# An antibody Fv against a bacterial anti-sigma factor antagonist

The surface that this antibody Fv covered on its target, a bacterial anti-sigma factor antagonist, was built from helices and adjoining loops. It presented a hydrophobic patch rich in leucine, a helical stretch of polar and charged side chains, and a loop bearing an accessible phenylalanine.

Target sequence: MSVKANVRNDEETIEIEVSGRFDFNVHREFREAYENIDQKIEHPKYIINLGGTDYMDSSALGMLLLLREYAGGNGANIAITKCREEIKEILNISNFHLLFNVESVTH

Starting Fv: VH: QVELVQSGAEVKKPGESLKISCKGSGYDFTYSSIGWVRQAPGKGLEWMGEIMLYGSLIEYSPSFQGQVTISADKSISTAYLQWSSLKASDTAMYYCARVDFYILAMRYWGQGTLVTVSS VL: DIALTQPASVSGSPGQSITISCTGTSSNDARMVYVSWYQQHPGKAPKLMIYEESERPSGVSNRFSGSKSGNTASLTISGLQAEDEADYYCSSIHSNNYIFVFGGGTKLTVL

Folding the sequences together gives this model.
């Protein structure tokens, strides 16, 4: 399982991709993905790409809250993208769609 | 200062209900997770479960699933542990602790609530 | 479904080093992850001493160190002092589920 962070071509957006299980086992990787960005970006946008994520638990929700605090709390600009239905439902039930811009790709 | 203040000691009889509380202060508790830990007299620590206050997401230890109810009122930064019908075996010290997701450990602890259940 | 086994007691003399073990066993490949150690004096709430196997929170003496090898975690206290006399608990998260588990505890006596 892996966490991968990239600065997008606009040099203002940090994309963090989580593949497989988003749970406590990737805790260190996820934290380091946003803390160890070498490029200096003032007020970055974050995209959390969960397209490869097939499981998420409360520790993952806690990790998202940590990122939000790191990124400026109420001023943070974080989108959660490419969620599978089961992951999106977890985010909606826990009201994380009120804290994060959760991609609405329901058909 | 982060503080967790628990409700006072309780003396109860078997079959009675009880709700004890854990109130946080010193930071924004809304986005916190609170764990509950039992310690029977002269015994070790047992993790009972935890609640993430914002989403009201609750995790129970299998040993305590169905035995207690964990809940919260995020508007007053308070978590609760509740029994519908106490047993003598529920006699214990009950701690709440803030789960620190940065380190995945219980960093801050309340002072404990002693619950005594006897005839 | 992981159990954490600690010795019931350990003892040492002032100035010596002691080590407390915490061994995980499981019926299905579950492993100890995110091992923490807690110190508890009589009548007091537990205090976090070590997290993430070997990290110390601020305010914890560097006489306390932690390690993990295989399914055994260890807490080492060097330069033993009278105030170290307490109960010590290891904890872990179940490798497959977000469930905290405590060991049975070890009473440290300083002679």
């Amino acid at each position: 399982m892996s966490v991968k962070a990239n600065v997008r071509n606009d040099e203002e957006t940090i994309e963090i991709e989580v593949s497989g299980r988003f749970d406590f086992n990737v805790h260190r990787e996820f934290r380091e993905a946003y803390e160890n960005i070498d490029q200096k970006i003032e007020h970055p946008k974050y995209i959390i790409n969960l397209g490869g994520t097939d499981y998420m638990d409360s520790s993952a929700l806690g990790m998202l809250l940590l990122l939000r605090e790191y990124a400026g709390g109420n001023g943070a600009n974080i989108a959660i993208t490419k969620c599978r239905e089961e992951i999106k439902e977890i985010l909606n039930i826990s009201n994380f769609h009120l804290l994060f811009n959760v991609e609405s790709v329901t058909h | 200062q982060v503080e967790l203040v628990q409700s006072g000691a309780e003396v109860k009889k078997p079959g009675e209900s009880l709700k004890i509380s854990c109130k946080g202060s010193g930071y924004d508790f809304t986005y916190s997770s609170i764990g509950w830990v039992r310690q029977a007299p002269g015994k070790g620590l047992e993790w009972m479960g935890e609640i993430m206050l914002y989403g009201s997401l609750i995790e129970y230890s299998p040993s305590f699933q169905g035995q207690v109810t964990i809940s919260a009122d995020k508007s007053i930064s308070t978590a609760y542990l509740q029994w519908s019908s106490l047993k003598a075996s529920d006699t214990a010290m009950y701690y709440c602790a803030r789960v620190d997701f940065y380190i995945l450990a219980m960093r801050y602890w309340g002072q404990g609530t002693l619950v005594t259940v006897s005839s | 479904d992981i159990a954490l086994t600690q010795p019931a007691s350990v003892s040492g003399s002032p100035g010596q080093s002691i080590t407390i073990s915490c061994t995980g066993t499981s019926s299905n490949d579950a492993r100890m992850v995110y091992v923490s150690w807690y110190q508890q004096h009589p009548g007091k709430a537990p205090k976090l001493m070590i997290y993430e196997e070997s990290e110390r929170p601020s305010g914890v003496s560097n006489r306390f160190s932690g390690s993990k090898s295989g399914n055994t975690a260890s807490l080492t206290i060097s330069g033993l002092q009278a105030e170290d006399e307490a109960d010590y608990y290891c904890s872990s998260i179940h490798s497959n589920n977000y469930i905290f588990v405590f060991g049975g505890g070890t009473k440290l006596t300083v002679l």

All structures and outcomes described here were computed, and none was measured in an experiment. Numbering is sequential along each chain. Antibody residues are marked VH or VL, and unmarked residues belong to the target. Each round was compared with the parent sequence, the best design up to that point.

## 1. VH Y31F

VH Tyr31, in CDR-H1, lay against Leu65 and Leu99, and the edit removed its hydroxyl. Predicted binding was about the same, so the parent sequence stayed. Phenylalanine touched the same leucines, which suggested that the hydroxyl added little. Elsewhere, a backbone hydrogen bond from VL Asn96 to Arg21 disappeared.

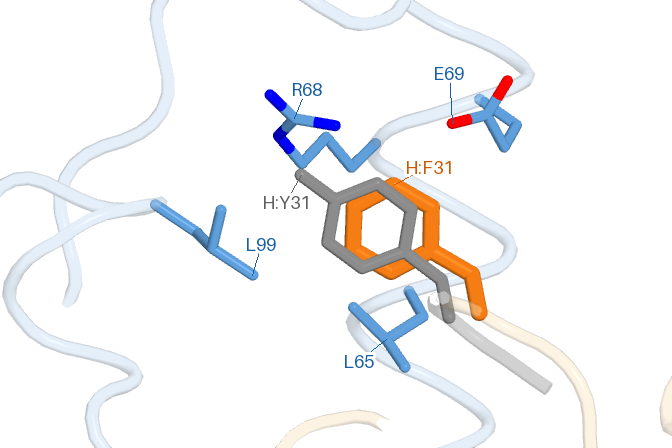
VH Y31F, with the old side chain in gray, the new one in orange, and target Leu65, Arg68, Glu69 and Leu99 in blue. The close-ups each come from a single predicted structure, whose polar contacts are dashed; some don't hold up in repeat predictions, and the text doesn't count them.

## 2. VL N97K

Lysine replaced VL Asn97, a CDR-L3 residue that only grazed Phe24. The variant was superior by the score and became the parent sequence. Lysine made equally little contact with Phe24, so the contacts did not explain the gain.

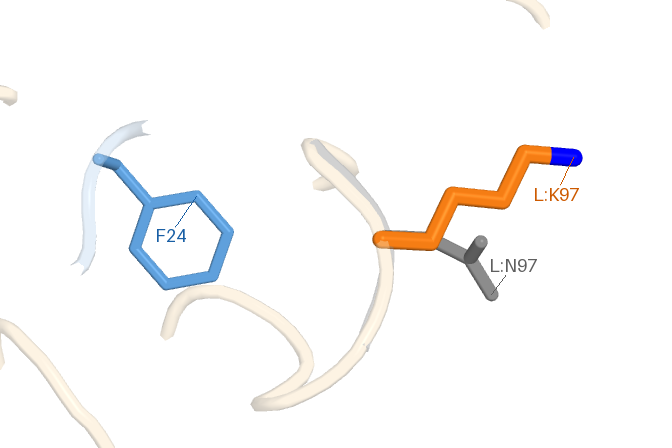
VL N97K beside target Phe24.

## 3. VH M52L

VH Met52, in CDR-H2, rested on Leu61 and Phe96 and was changed to leucine. Predicted binding was stronger, and the edit was kept. Leucine met Leu65 instead, while nearby VH Leu57 shifted from Ser58 to Ser94. A branched, less flexible side chain may have fitted the hydrophobic helix face more readily.

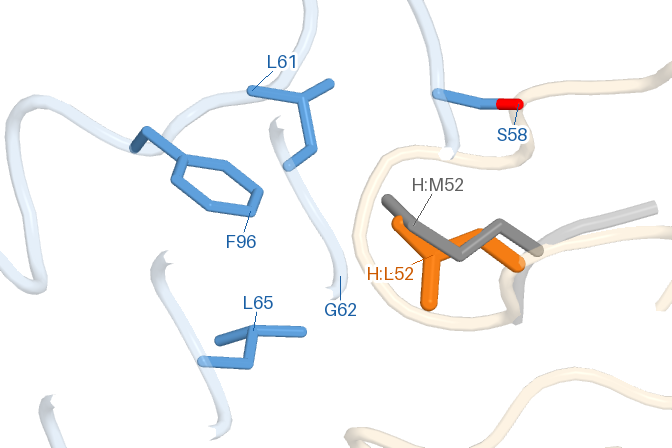
VH M52L among target Ser58, Leu61, Gly62, Leu65 and Phe96.

## 4. VH Y54F

This round removed the hydroxyl of VH Tyr54, a CDR-H2 residue that hydrogen-bonded to the backbone of Asn95 and covered Asn95, Phe96 and Leu99. The result was inferior by the score, and tyrosine stayed. Phenylalanine preserved the packing but could not form the hydrogen bond, the likely source of the loss.

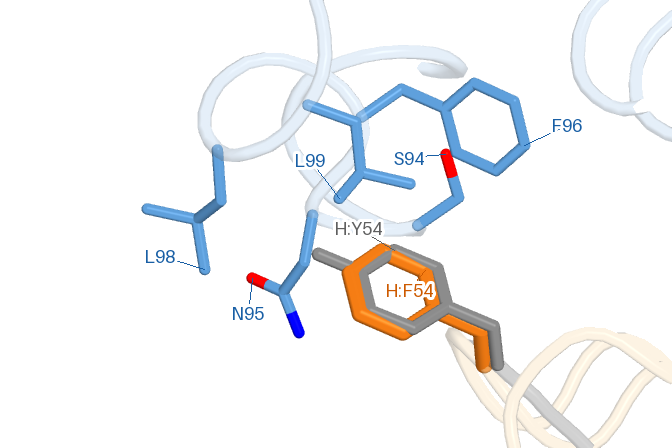
VH Y54F with target Asn95, Phe96 and Leu99.

## 5. VH L57V

VH Leu57, in contact with Leu61 and Ser94, was shortened to valine. Stronger predicted binding made this the new parent sequence. Valine sat against Ser58 and Leu61, while VH Leu52 reached Phe96 and VH Glu59 settled against Ser58. The smaller side chain probably let CDR-H2 seat more closely.

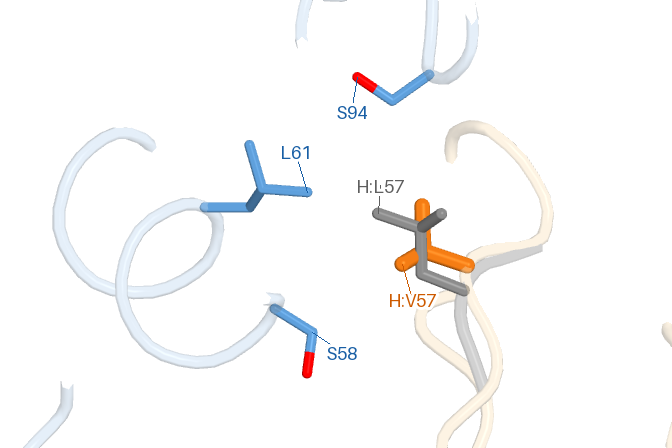
VH L57V near target Ser58, Leu61 and Ser94.

## 6. VH F101L

Leucine was substituted for VH Phe101 of CDR-H3, which lay over Gly62 and Leu66 and made a backbone hydrogen bond to His27. The variant was level with the parent sequence by the score and was not adopted.

Leucine retained that bond and the Leu66 contact, but not the Gly62 contact. VH Leu52 picked up Leu61, while VH Tyr102 and VL Tyr34 lost hydrogen bonds to His27. An aromatic ring seemed dispensable here.

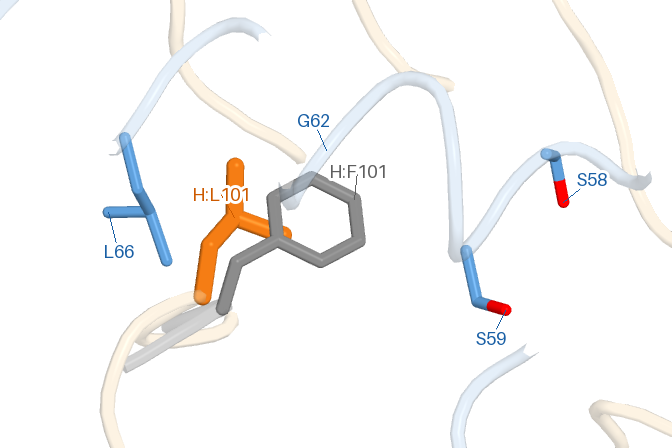
VH F101L with target Ser58, Ser59, Gly62 and Leu66.

## 7. VH Y54R

Arginine took the place of VH Tyr54, which was bonded to the Asn95 backbone and lay against Phe96 and Leu99. Predicted binding was far weaker, and the edit was dropped. Arginine still reached Phe96 and Leu99 but lost Asn95 entirely, and VH Leu52 traded Phe96 for Leu61. A flexible, charged chain was presumably a poor substitute for a ring on this largely nonpolar patch.

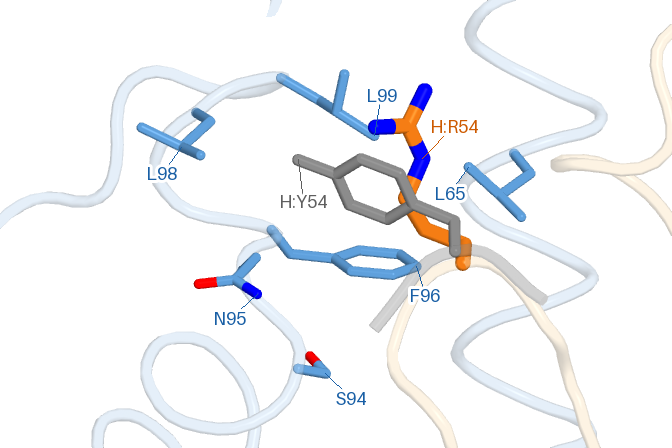
VH Y54R with target Leu65, Asn95, Phe96 and Leu99.

## 8. VH F101G

The edit removed the side chain of VH Phe101, which covered Gly62 and Leu66. This variant proved inferior by the score and was set aside. The backbone bond to His27 survived, but the packing vanished. VL Tyr34 also lost its bond to His27, and VH Leu52 moved from Phe96 to Leu61. Since leucine had been tolerated, the position appeared to need nonpolar bulk reaching Leu66.

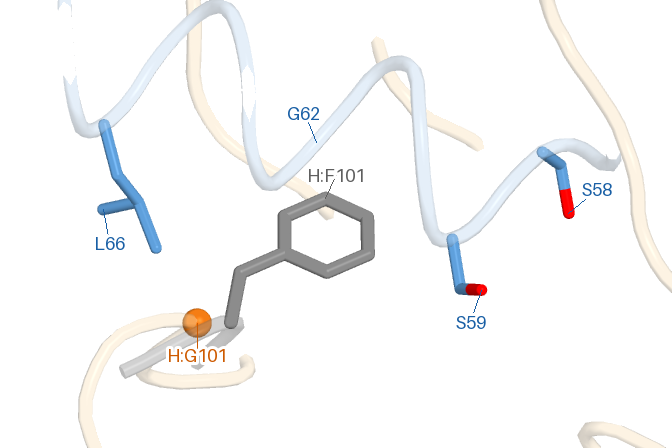
VH F101G opposite target Gly62 and Leu66.

## 9. VH Y102N and VL I93V

VH Tyr102 became asparagine, and VL Ile93, which touched Phe24, became valine. The tyrosine had lain against Arg31 and Leu66, with a hydrogen bond to Glu35 and backbone bonds to His27 and Arg31. Together the edits weakened predicted binding, and neither was kept.

Asparagine bonded to Arg31 and still touched Leu66, but the bonds to Glu35 and His27 and the packing along Arg31 were gone. Valine remained on Phe24. Loss of the tyrosine's reach was a plausible cause, although neither edit was tested alone.

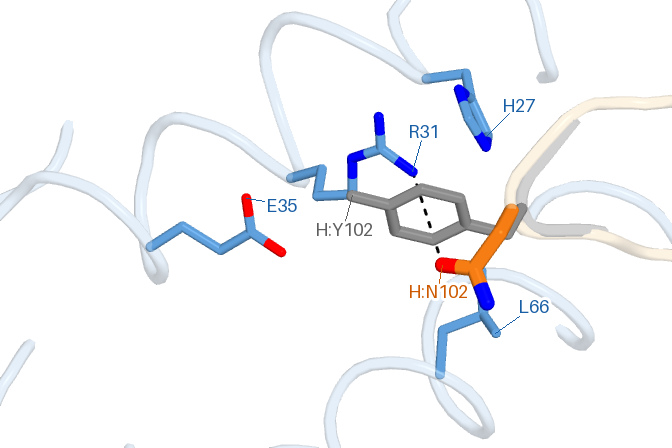
VH Y102N among target His27, Arg31, Glu35 and Leu66.

## 10. VH Y54L

VH Tyr54, the partner of Asn95, Phe96 and Leu99, was exchanged for leucine. By the score the variant was far inferior, and the parent sequence stood. Leucine touched the same residues without the hydrogen bond, and VH Leu52 gained Leu61. Phenylalanine had lacked that bond at a smaller cost, so a flat aromatic ring probably offered a fit that hydrophobicity alone could not.

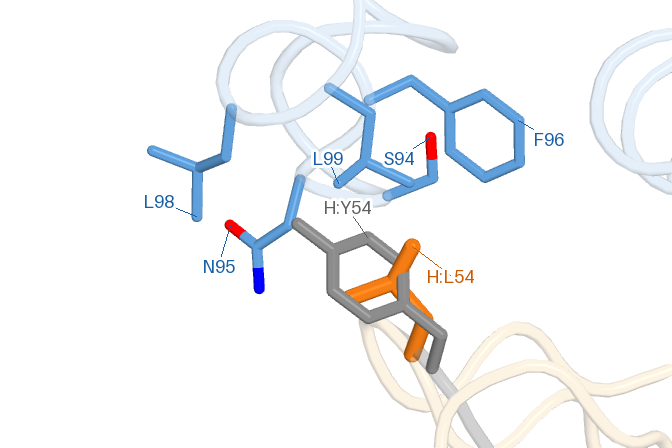
VH Y54L beside target Asn95, Phe96 and Leu99.

## 11. VL K97R

VL Lys97, at the fringe of Phe24, was changed to arginine. Predicted binding hardly moved, and lysine was retained. Arginine likewise only brushed Phe24, consistent with a peripheral position that accepted either positive side chain.

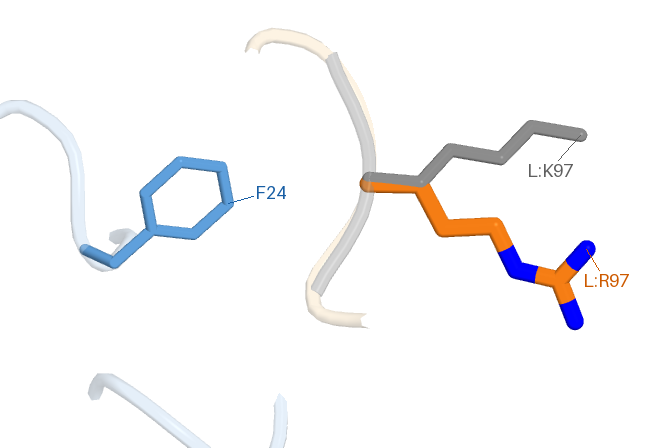
VL K97R next to target Phe24.

## 12. VH F101L and VL D29G

This round paired leucine in place of VH Phe101, which contacted Gly62 and Leu66, with glycine in place of VL Asp29, a CDR-L1 residue without lasting target contact. The pair was comparable to the parent sequence by the score and was not carried forward.

Leucine again held Leu66 and the backbone bond to His27, VH Leu52 gained Leu61, and VL Tyr34 lost its His27 bond. Glycine did not engage the target, and comparison with round 6 suggested that it had little effect.

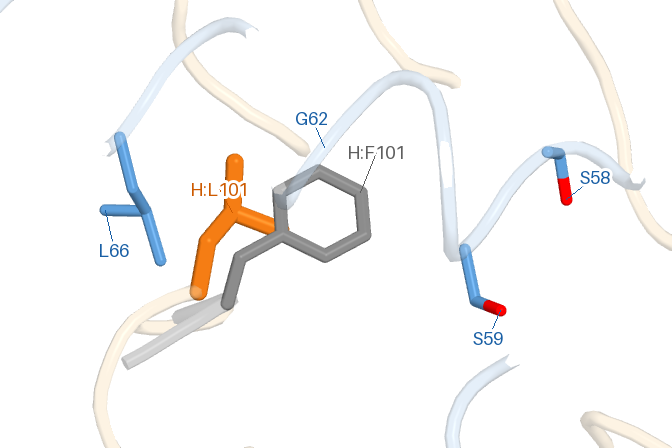
VH F101L near target Gly62 and Leu66.

## 13. VH Y54G

Glycine replaced VH Tyr54, removing the side chain that spanned Asn95, Phe96 and Leu99. Much weaker predicted binding followed, and the edit was discarded. Glycine merely skimmed Ser94 and Asn95, and VH Leu52 lost Leu65 and Phe96 while gaining Leu61. The tyrosine may therefore have supported its neighbor's packing as well as its own.

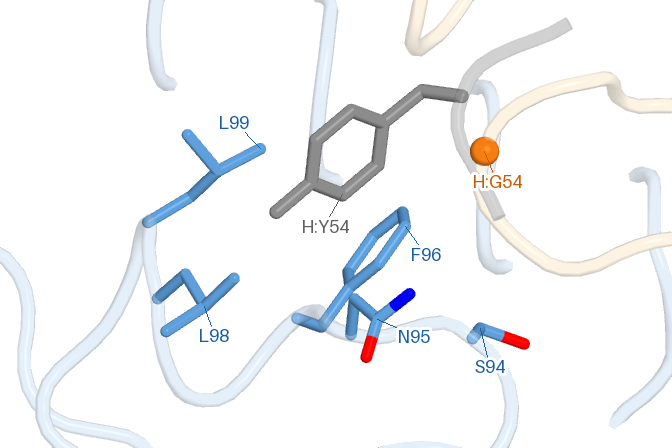
VH Y54G with target Ser94, Asn95, Phe96 and Leu99.

## 14. VL S95Y

VL Ser95, which made a backbone hydrogen bond to Asn25, was enlarged to tyrosine. The score showed no clear difference, so serine stayed. The bond persisted and the ring found no new contact, as might be expected where the main chain made the interaction.

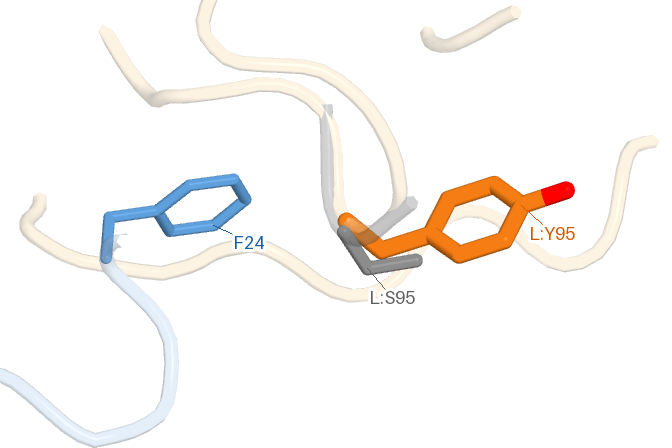
VL S95Y near target Phe24.

## 15. VL Y98F

The edit took the hydroxyl from VL Tyr98, which leaned on Phe24 and Ser59. Predicted binding was essentially unchanged, and the parent sequence was retained. Phenylalanine kept the same partners, suggesting that the ring was sufficient. Other shifts had no evident net effect: VH Leu52 gained Leu61, VH Glu59 approached the like-charged Asp57, and VL Ser95 lost its bond to Asn25.

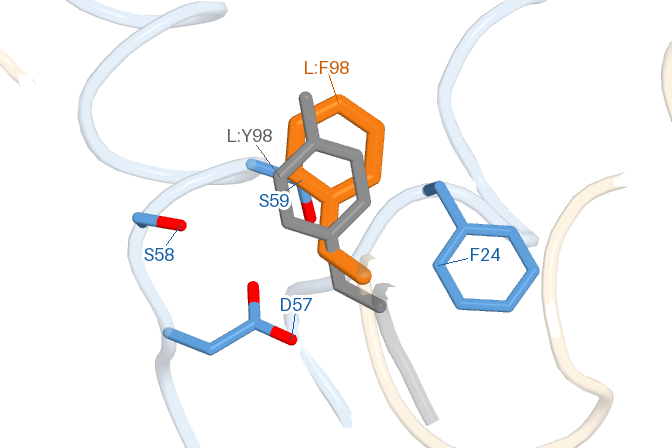
VL Y98F with target Phe24, Asp57, Ser58 and Ser59.

## 16. VH L53V and VH F101L

VH Leu53, which had no persistent target contact, became valine, while VH Phe101, over Gly62 and Leu66, became leucine. The combination was superior by the score, and both edits were kept.

Valine did not engage the target either, and the contact changes repeated those of round 6. Because VH F101L alone had been neutral, the gain appeared to depend on VH L53V, by itself or in combination. The contacts did not explain it, although an indirect effect on the shape of CDR-H2 was possible.

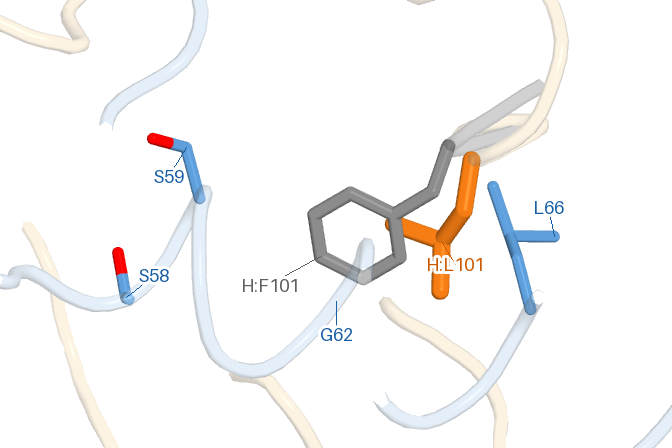
VH F101L alongside target Ser58, Ser59, Gly62 and Leu66.

## The best design and the target's preferences

The design from round 16 was the best of the series and far superior to the start by the score. It carried VH M52L, L53V, L57V and F101L, together with VL N97K.

Final Fv: VH: QVELVQSGAEVKKPGESLKISCKGSGYDFTYSSIGWVRQAPGKGLEWMGEILVYGSVIEYSPSFQGQVTISADKSISTAYLQWSSLKASDTAMYYCARVDLYILAMRYWGQGTLVTVSS VL: DIALTQPASVSGSPGQSITISCTGTSSNDARMVYVSWYQQHPGKAPKLMIYEESERPSGVSNRFSGSKSGNTASLTISGLQAEDEADYYCSSIHSNKYIFVFGGGTKLTVL

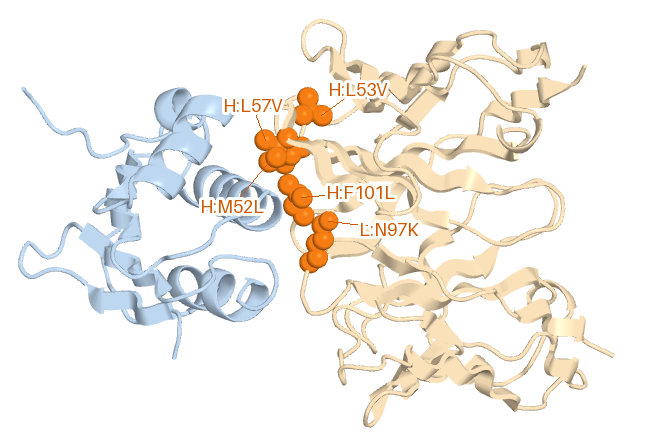
The whole final complex, with the target in pale blue, the Fv in pale orange, and side chains that differ from the start as orange spheres.

The predictions most clearly favored tyrosine at VH 54, with its ring on Phe96 and Leu99 and its hydroxyl bonded to the Asn95 backbone. Nearby they preferred compact, branched side chains: leucine at VH 52 against Leu61, Leu65 and Phe96, and valine at VH 57 against Ser58 and Leu61. VH 101 called for a hydrophobic group reaching Leu66, either leucine or phenylalanine. Lysine or arginine at VL 97, and valine at VH 53 alongside VH Leu101, were favored for reasons the contacts left open.

On the polar helix, the best model retained VH Tyr102 against Arg31 and Glu35, along with salt bridges from VL Glu52 to Arg28 and Arg31, though that glutamate was never varied. VL Val33, VL Ile93 and VL Tyr98 gave Phe24 a nonpolar surround.

The predictions tolerated loss of the hydroxyl at VH 31 or VL 98 and a larger side chain at VL 95. They argued against any tested replacement of VH Tyr54, especially a nonaromatic one, against glycine at VH 101, and against shortening VH Tyr102 and VL Ile93 together.